Antibody variants against ribosomal protein uL23

The surface this antibody covers on uL23, a large ribosomal subunit protein from Geobacter metallireducens, brings together the N-terminal region, the end of a central helix with its following loop, and the C-terminal tail. It mixes hydrophobic and charged side chains. All structures and binding outcomes here are computed predictions, and none has been measured in an experiment.

The target sequence is: MNIYDILKKPLVTEKTTLEKDAKNVISFEVDRSANKIEIKNAVEKLFKVEVSEVNTVNVAGKLKRVGRHYGKRSNWKKAYVTLKEGNNVDFFEI

The starting antibody Fv is: VH: QITLKESGPTLVKPTQTLTLTCTFSGFSLDFIIVGLSWIRQPPGKALEWLALINYKGRSRNNPSLKSRLTVTKDTSKNQVVLTMTNMDPVDTATYYCARLDQAMGDDYWGQGTLVTVSS VL: DIQMTQSPSSLSTSVGDRVTITCRASQGIRKFLAWYQQKPGKAPKLLIYEASQLQSGVASRFSGSGSGTDFTFTISSLQPEDVATYFCQQDYRSPYTFGQGTKLEIK

Binder residues carry H: for the heavy chain or L: for the light chain, and target residues have no prefix. Numbering runs sequentially along each chain.

In the starting model, CDR-H1 and CDR-H3 lie against Y4 and L46, CDR-H2 meets the tail from F92 to I94, and the light chain covers K45, K48 and E50. Each trial makes one or more replacements in the parent, meaning the best design so far, and is compared with it.

What's the verdict on H:I32V/L:D91S/L:Y92F? Unfavourable, with weaker predicted binding. In the parent, H:I32 rests against L7 and L46, L:D91 holds K48 through a salt bridge and a backbone hydrogen bond, and L:Y92 lies alongside that lysine. Shortening the isoleucine or removing the charge could plausibly hurt, but the variant has no reliable modelled pose, and the replacements cannot be judged separately.

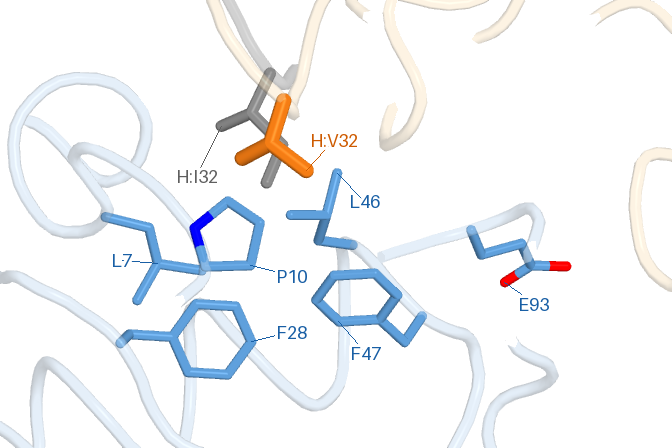
H:I32V is shown with the old side chain in gray, the new one in orange, and target residues L7, P10, F28, L46, F47 and E93 in blue. Dashes in these pictures mark polar contacts in a single prediction; the text goes by what most predictions agree on, which may be fewer bonds.

After L:R30W, how well does this binder bind? Far less well than before, according to the prediction. L:R30 in CDR-L1 contacts the target's E50, and the variant cannot be placed with confidence. A flexible, positive side chain probably suits this acidic neighbour better than a bulky, neutral ring does.

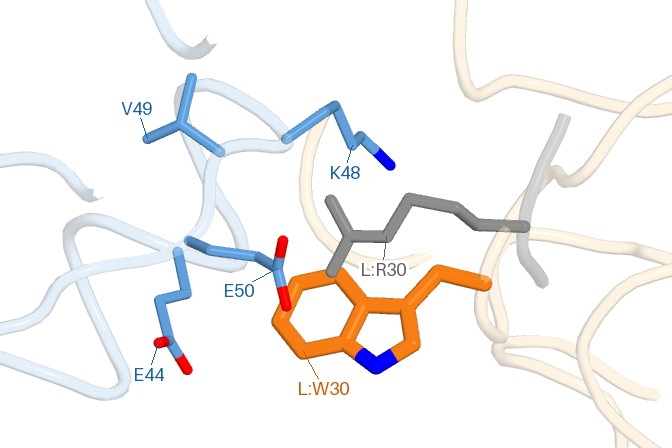
L:R30W is shown near target residues E44, K48, V49 and E50.

Can H:V34I/L:E50R/L:D91S be regarded as beneficial? No, it is predicted to be detrimental, so the starting design remains the parent. H:V34 only grazes Y4, whereas L:E50 and L:D91 form salt bridges with K45 and K48, respectively. Removing both acids and putting an arginine near a lysine is a likely cause, though there is no dependable pose to confirm it.

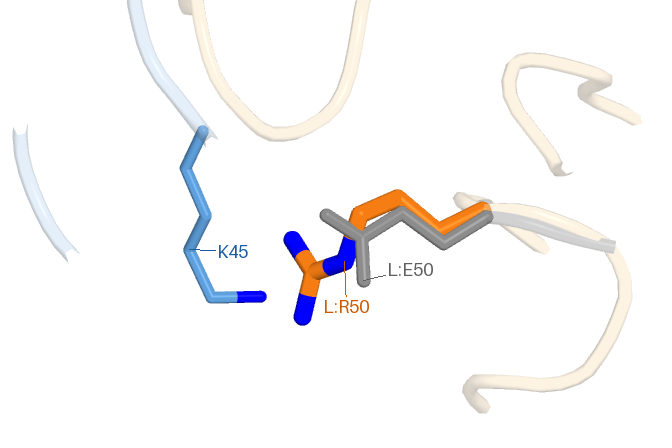
L:E50R is shown beside target K45, with the variant laid onto the parent's pose.

Is H:F31K predicted to strengthen or weaken binding? To strengthen it, and this variant becomes the parent. The phenylalanine in CDR-H1 has no consistent contact with the target, while the lysine forms a salt bridge with D5. The gain seems to come from giving a nearby acid a charged partner.

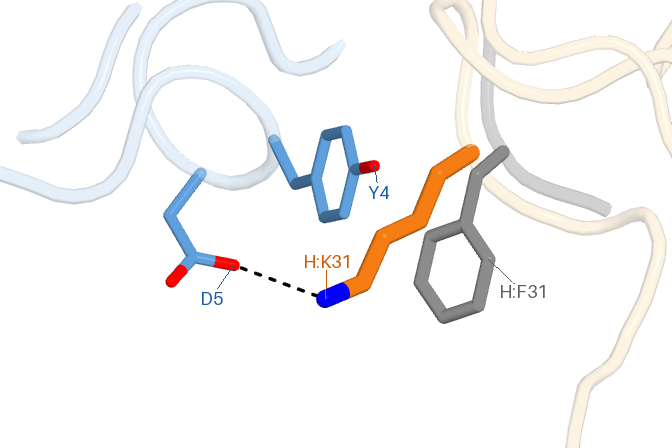
H:F31K is shown with target residues Y4 and D5.

If we introduce H:I33H/H:Q102R/H:D106F, should we expect the binder to improve? Yes, improvement is expected, and all three replacements are carried forward. H:H33 keeps the isoleucine's contacts with Y4 and L46 but gives up I3. In CDR-H3, H:R102 retains the backbone hydrogen bond to K48, leans on L46 and adds a salt bridge with E93. Position H:106 makes no lasting contact before or after, while the unchanged H:A103 now meets Y4. The salt bridge is an appealing explanation, but this trial alone cannot assign credit.

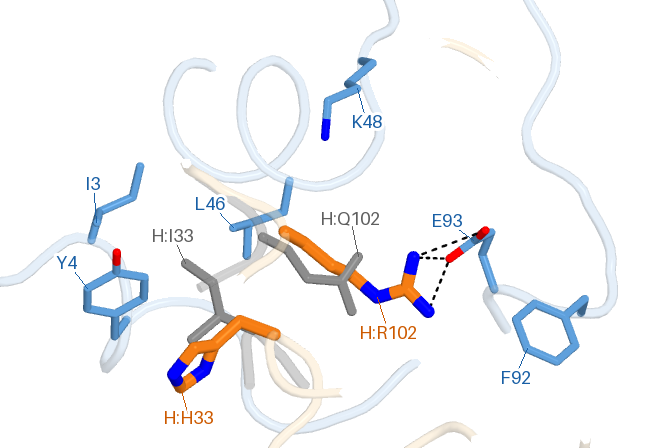
H:Q102R and H:I33H are shown with target residues I3, Y4, L46, K48, F92 and E93.

Weaker or stronger: the binder with H:H33R/H:D101V/H:R102Q? Much weaker in the prediction, with no trustworthy pose. In the parent, H:H33 and H:D101 both touch Y4, the aspartate also hydrogen bonds to it, and H:R102 pairs with E93. A valine side chain cannot hydrogen bond, glutamine cannot form a salt bridge, and arginine may crowd Y4, so several losses may be adding up.

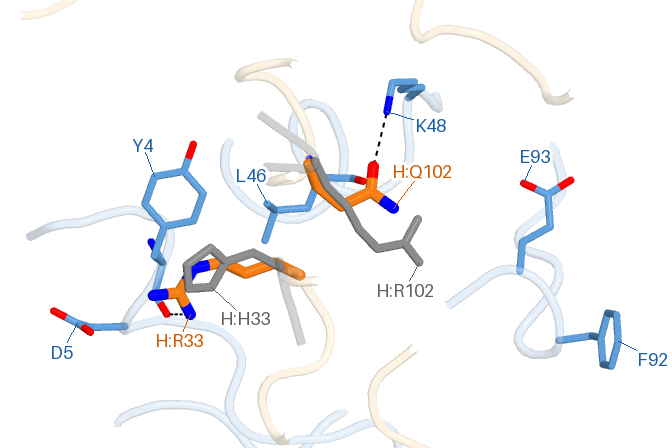
H:R102Q and H:H33R are shown with target residues Y4, D5, L46, K48, F92 and E93.

What's the verdict on H:H33E? Neutral: predicted binding is about the same, and the parent stays. Glutamate lies against Y4 and L46 just as histidine does, although H:R58 loses its hydrogen bond to the I94 backbone. These contacts apparently do not require a ring at H:33.

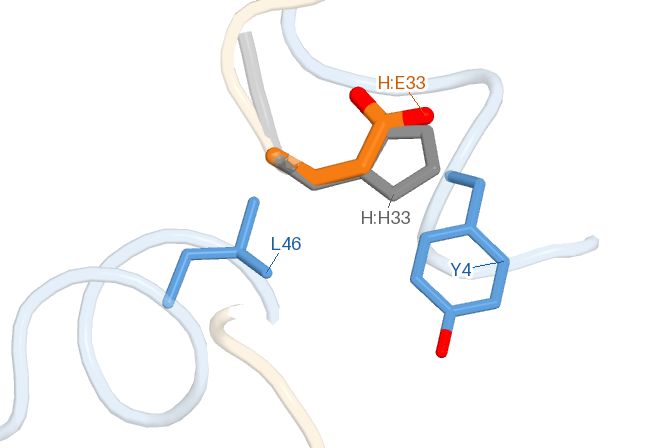
H:H33E is shown beside target residues Y4 and L46.

After H:S59W, how well does this binder bind? It is expected to bind about as well as before, so serine is kept. Either residue at this CDR-H2 position merely brushes F92, and the hydrogen bond from H:R58 to I94 again drops out. The position seems too peripheral for extra bulk to help.

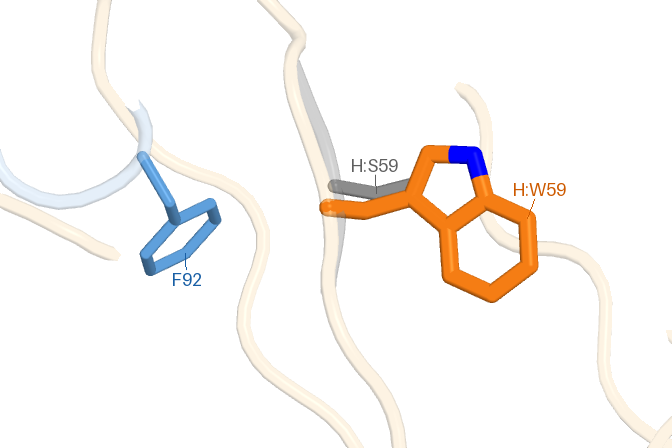
H:S59W is shown near target F92.

Can H:R58F be regarded as beneficial for engaging the target? No, it is predicted to be inconsequential and is not retained. Phenylalanine preserves the contact with F92 but loses the hydrogen bond to the I94 backbone. Nearby, H:Y55 gains contact with I94 and H:R60 forms a salt bridge with E93, while H:N54 and H:K56 lose packing against the tail. These shifts in CDR-H2 may cancel out.

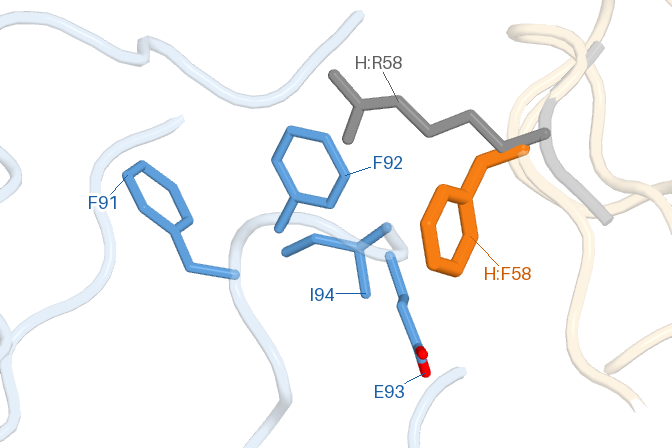
H:R58F is shown with target residues F91, F92, E93 and I94.

Is H:R102Q alone predicted to strengthen or weaken binding? To weaken it, so arginine stays. Glutamine keeps the L46 contact and the backbone hydrogen bond to K48, but the salt bridge with E93 disappears. Elsewhere, H:I32 reaches P10 and H:R58 loses its bond to I94. Since neutral variants lose that bond too, the missing charge pair is the likelier cause.

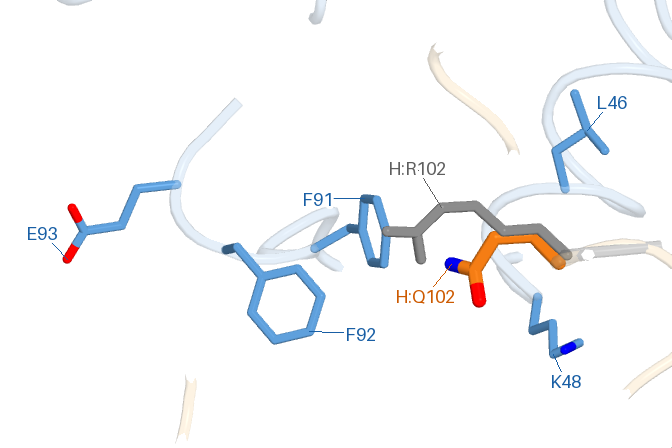
H:R102Q is shown with target residues L46, K48, F91, F92 and E93.

If we introduce H:A103E, should we expect the binder to improve? No, expect a decline. This CDR-H3 alanine sits against Y4 and K45, and glutamate adds a hydrogen bond to the former and a salt bridge with the latter. Those contacts do not explain the result. One possibility is that they fail to repay the cost of stripping water from a charge near I3 and L46.

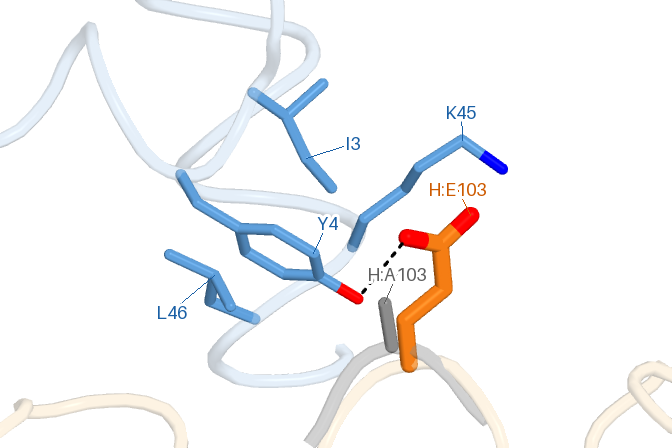
H:A103E is shown among target residues I3, Y4, K45 and L46.

Weaker or stronger: the binder with H:A103L? Neither, in the prediction, and the parent is unchanged. Leucine extends the alanine's contacts to I3 and L46. Meanwhile H:H33 loses L46, and H:I32 shifts from F47 to L46. A larger hydrophobic side chain evidently fits, but the rearrangement may offset what it adds.

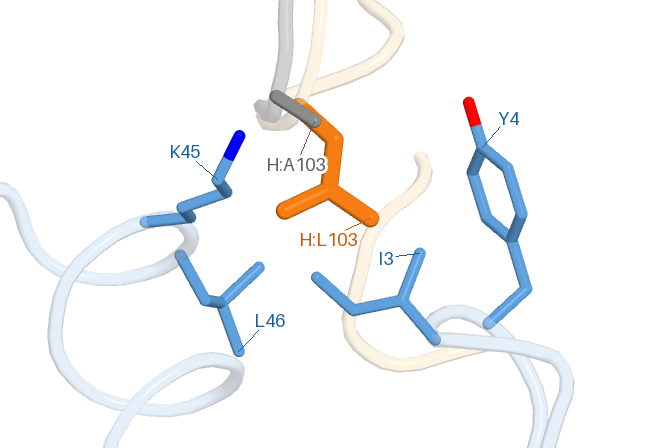
H:A103L is shown among target residues I3, Y4, K45 and L46.

What's the verdict on H:A103F? Favourable: predicted binding improves, and this becomes the parent. Phenylalanine keeps Y4 and K45 and adds I3, A42 and L46, spanning the N-terminal and central helices. CDR-H1 adjusts much as it does with leucine, with H:I32 also reaching P10. Since leucine is neutral, the benefit probably depends on the ring's reach and flat shape as well as its hydrophobicity.

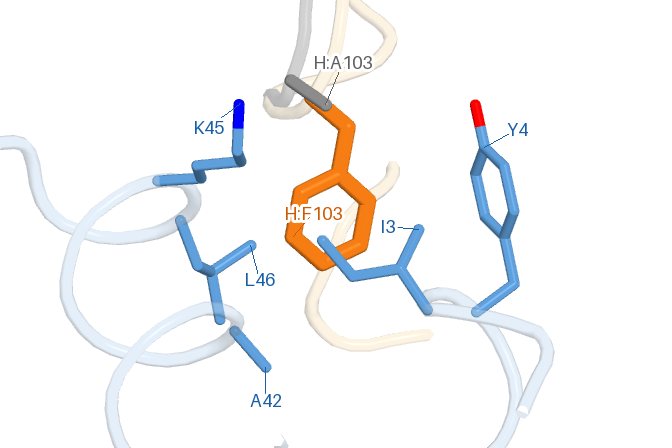
H:A103F is shown among target residues I3, Y4, A42, K45 and L46.

After H:F103R, how well does this binder bind? It is expected to bind less well, so phenylalanine stays. Arginine retains only the Y4 contact, and CDR-H1 moves back toward its earlier arrangement. Length alone seems insufficient here. Together with the glutamate result, this suggests that the patch disfavours charge of either sign.

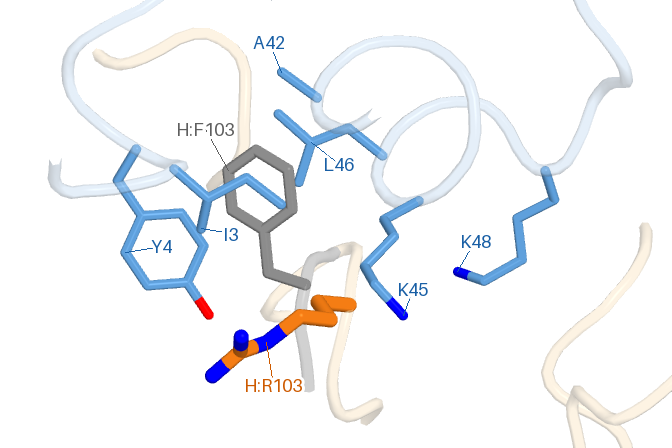
H:F103R is shown among target residues I3, Y4, A42, K45, L46 and K48.

Can H:Y55W be regarded as beneficial? No, it makes little difference to computed binding and is not kept. The CDR-H2 tyrosine skims P10, E93 and I94, whereas tryptophan settles against P10. H:R58 gains packing with F91, but H:K56 loses its hold on I94, so the variant appears to trade one set of contacts for another.

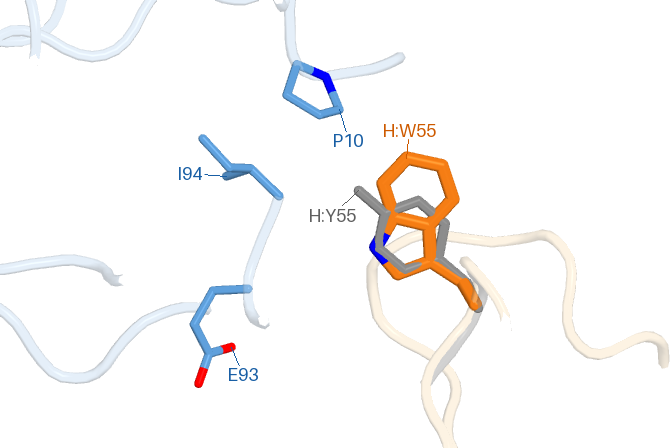
H:Y55W is shown with target residues P10, E93 and I94.

The best design in the series carries H:F31K/H:I33H/H:Q102R/H:A103F/H:D106F, with the light chain unchanged. It is predicted to bind far better than the start, and its interface is modelled with confidence.

Its sequence is: VH: QITLKESGPTLVKPTQTLTLTCTFSGFSLDKIHVGLSWIRQPPGKALEWLALINYKGRSRNNPSLKSRLTVTKDTSKNQVVLTMTNMDPVDTATYYCARLDRFMGFDYWGQGTLVTVSS VL: DIQMTQSPSSLSTSVGDRVTITCRASQGIRKFLAWYQQKPGKAPKLLIYEASQLQSGVASRFSGSGSGTDFTFTISSLQPEDVATYFCQQDYRSPYTFGQGTKLEIK

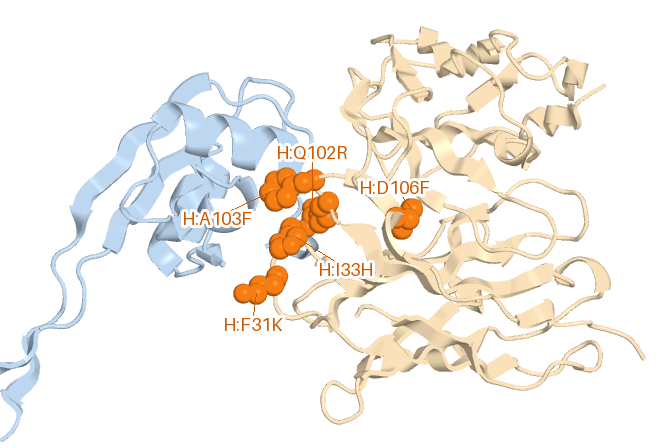
The whole final complex is shown with the target in pale blue, the binder in pale orange, and side chains that differ from the start as orange spheres.

Against this target, the predictions favour a CDR-H3 with an aromatic ring at H:103, covering the patch formed by I3, Y4, A42, K45 and L46, and an arginine at H:102 to pair with E93. They also favour lysine over phenylalanine at H:31 near D5, although that salt bridge is not a steady feature of the final model, and arginine at L:30 beside E50. Keeping the acids H:D101 by Y4, L:E50 by K45 and L:D91 near K48 looks prudent, but that evidence comes only from combined replacements.

CDR-H2 holds the tail, yet the aromatic replacements tried at H:55, H:58 and H:59 bring no predicted gain, and H:33 accepts histidine or glutamate alike. The changes the predictions most directly discourage are a charged side chain at H:103, loss of the positive charge at H:102, and tryptophan at L:30.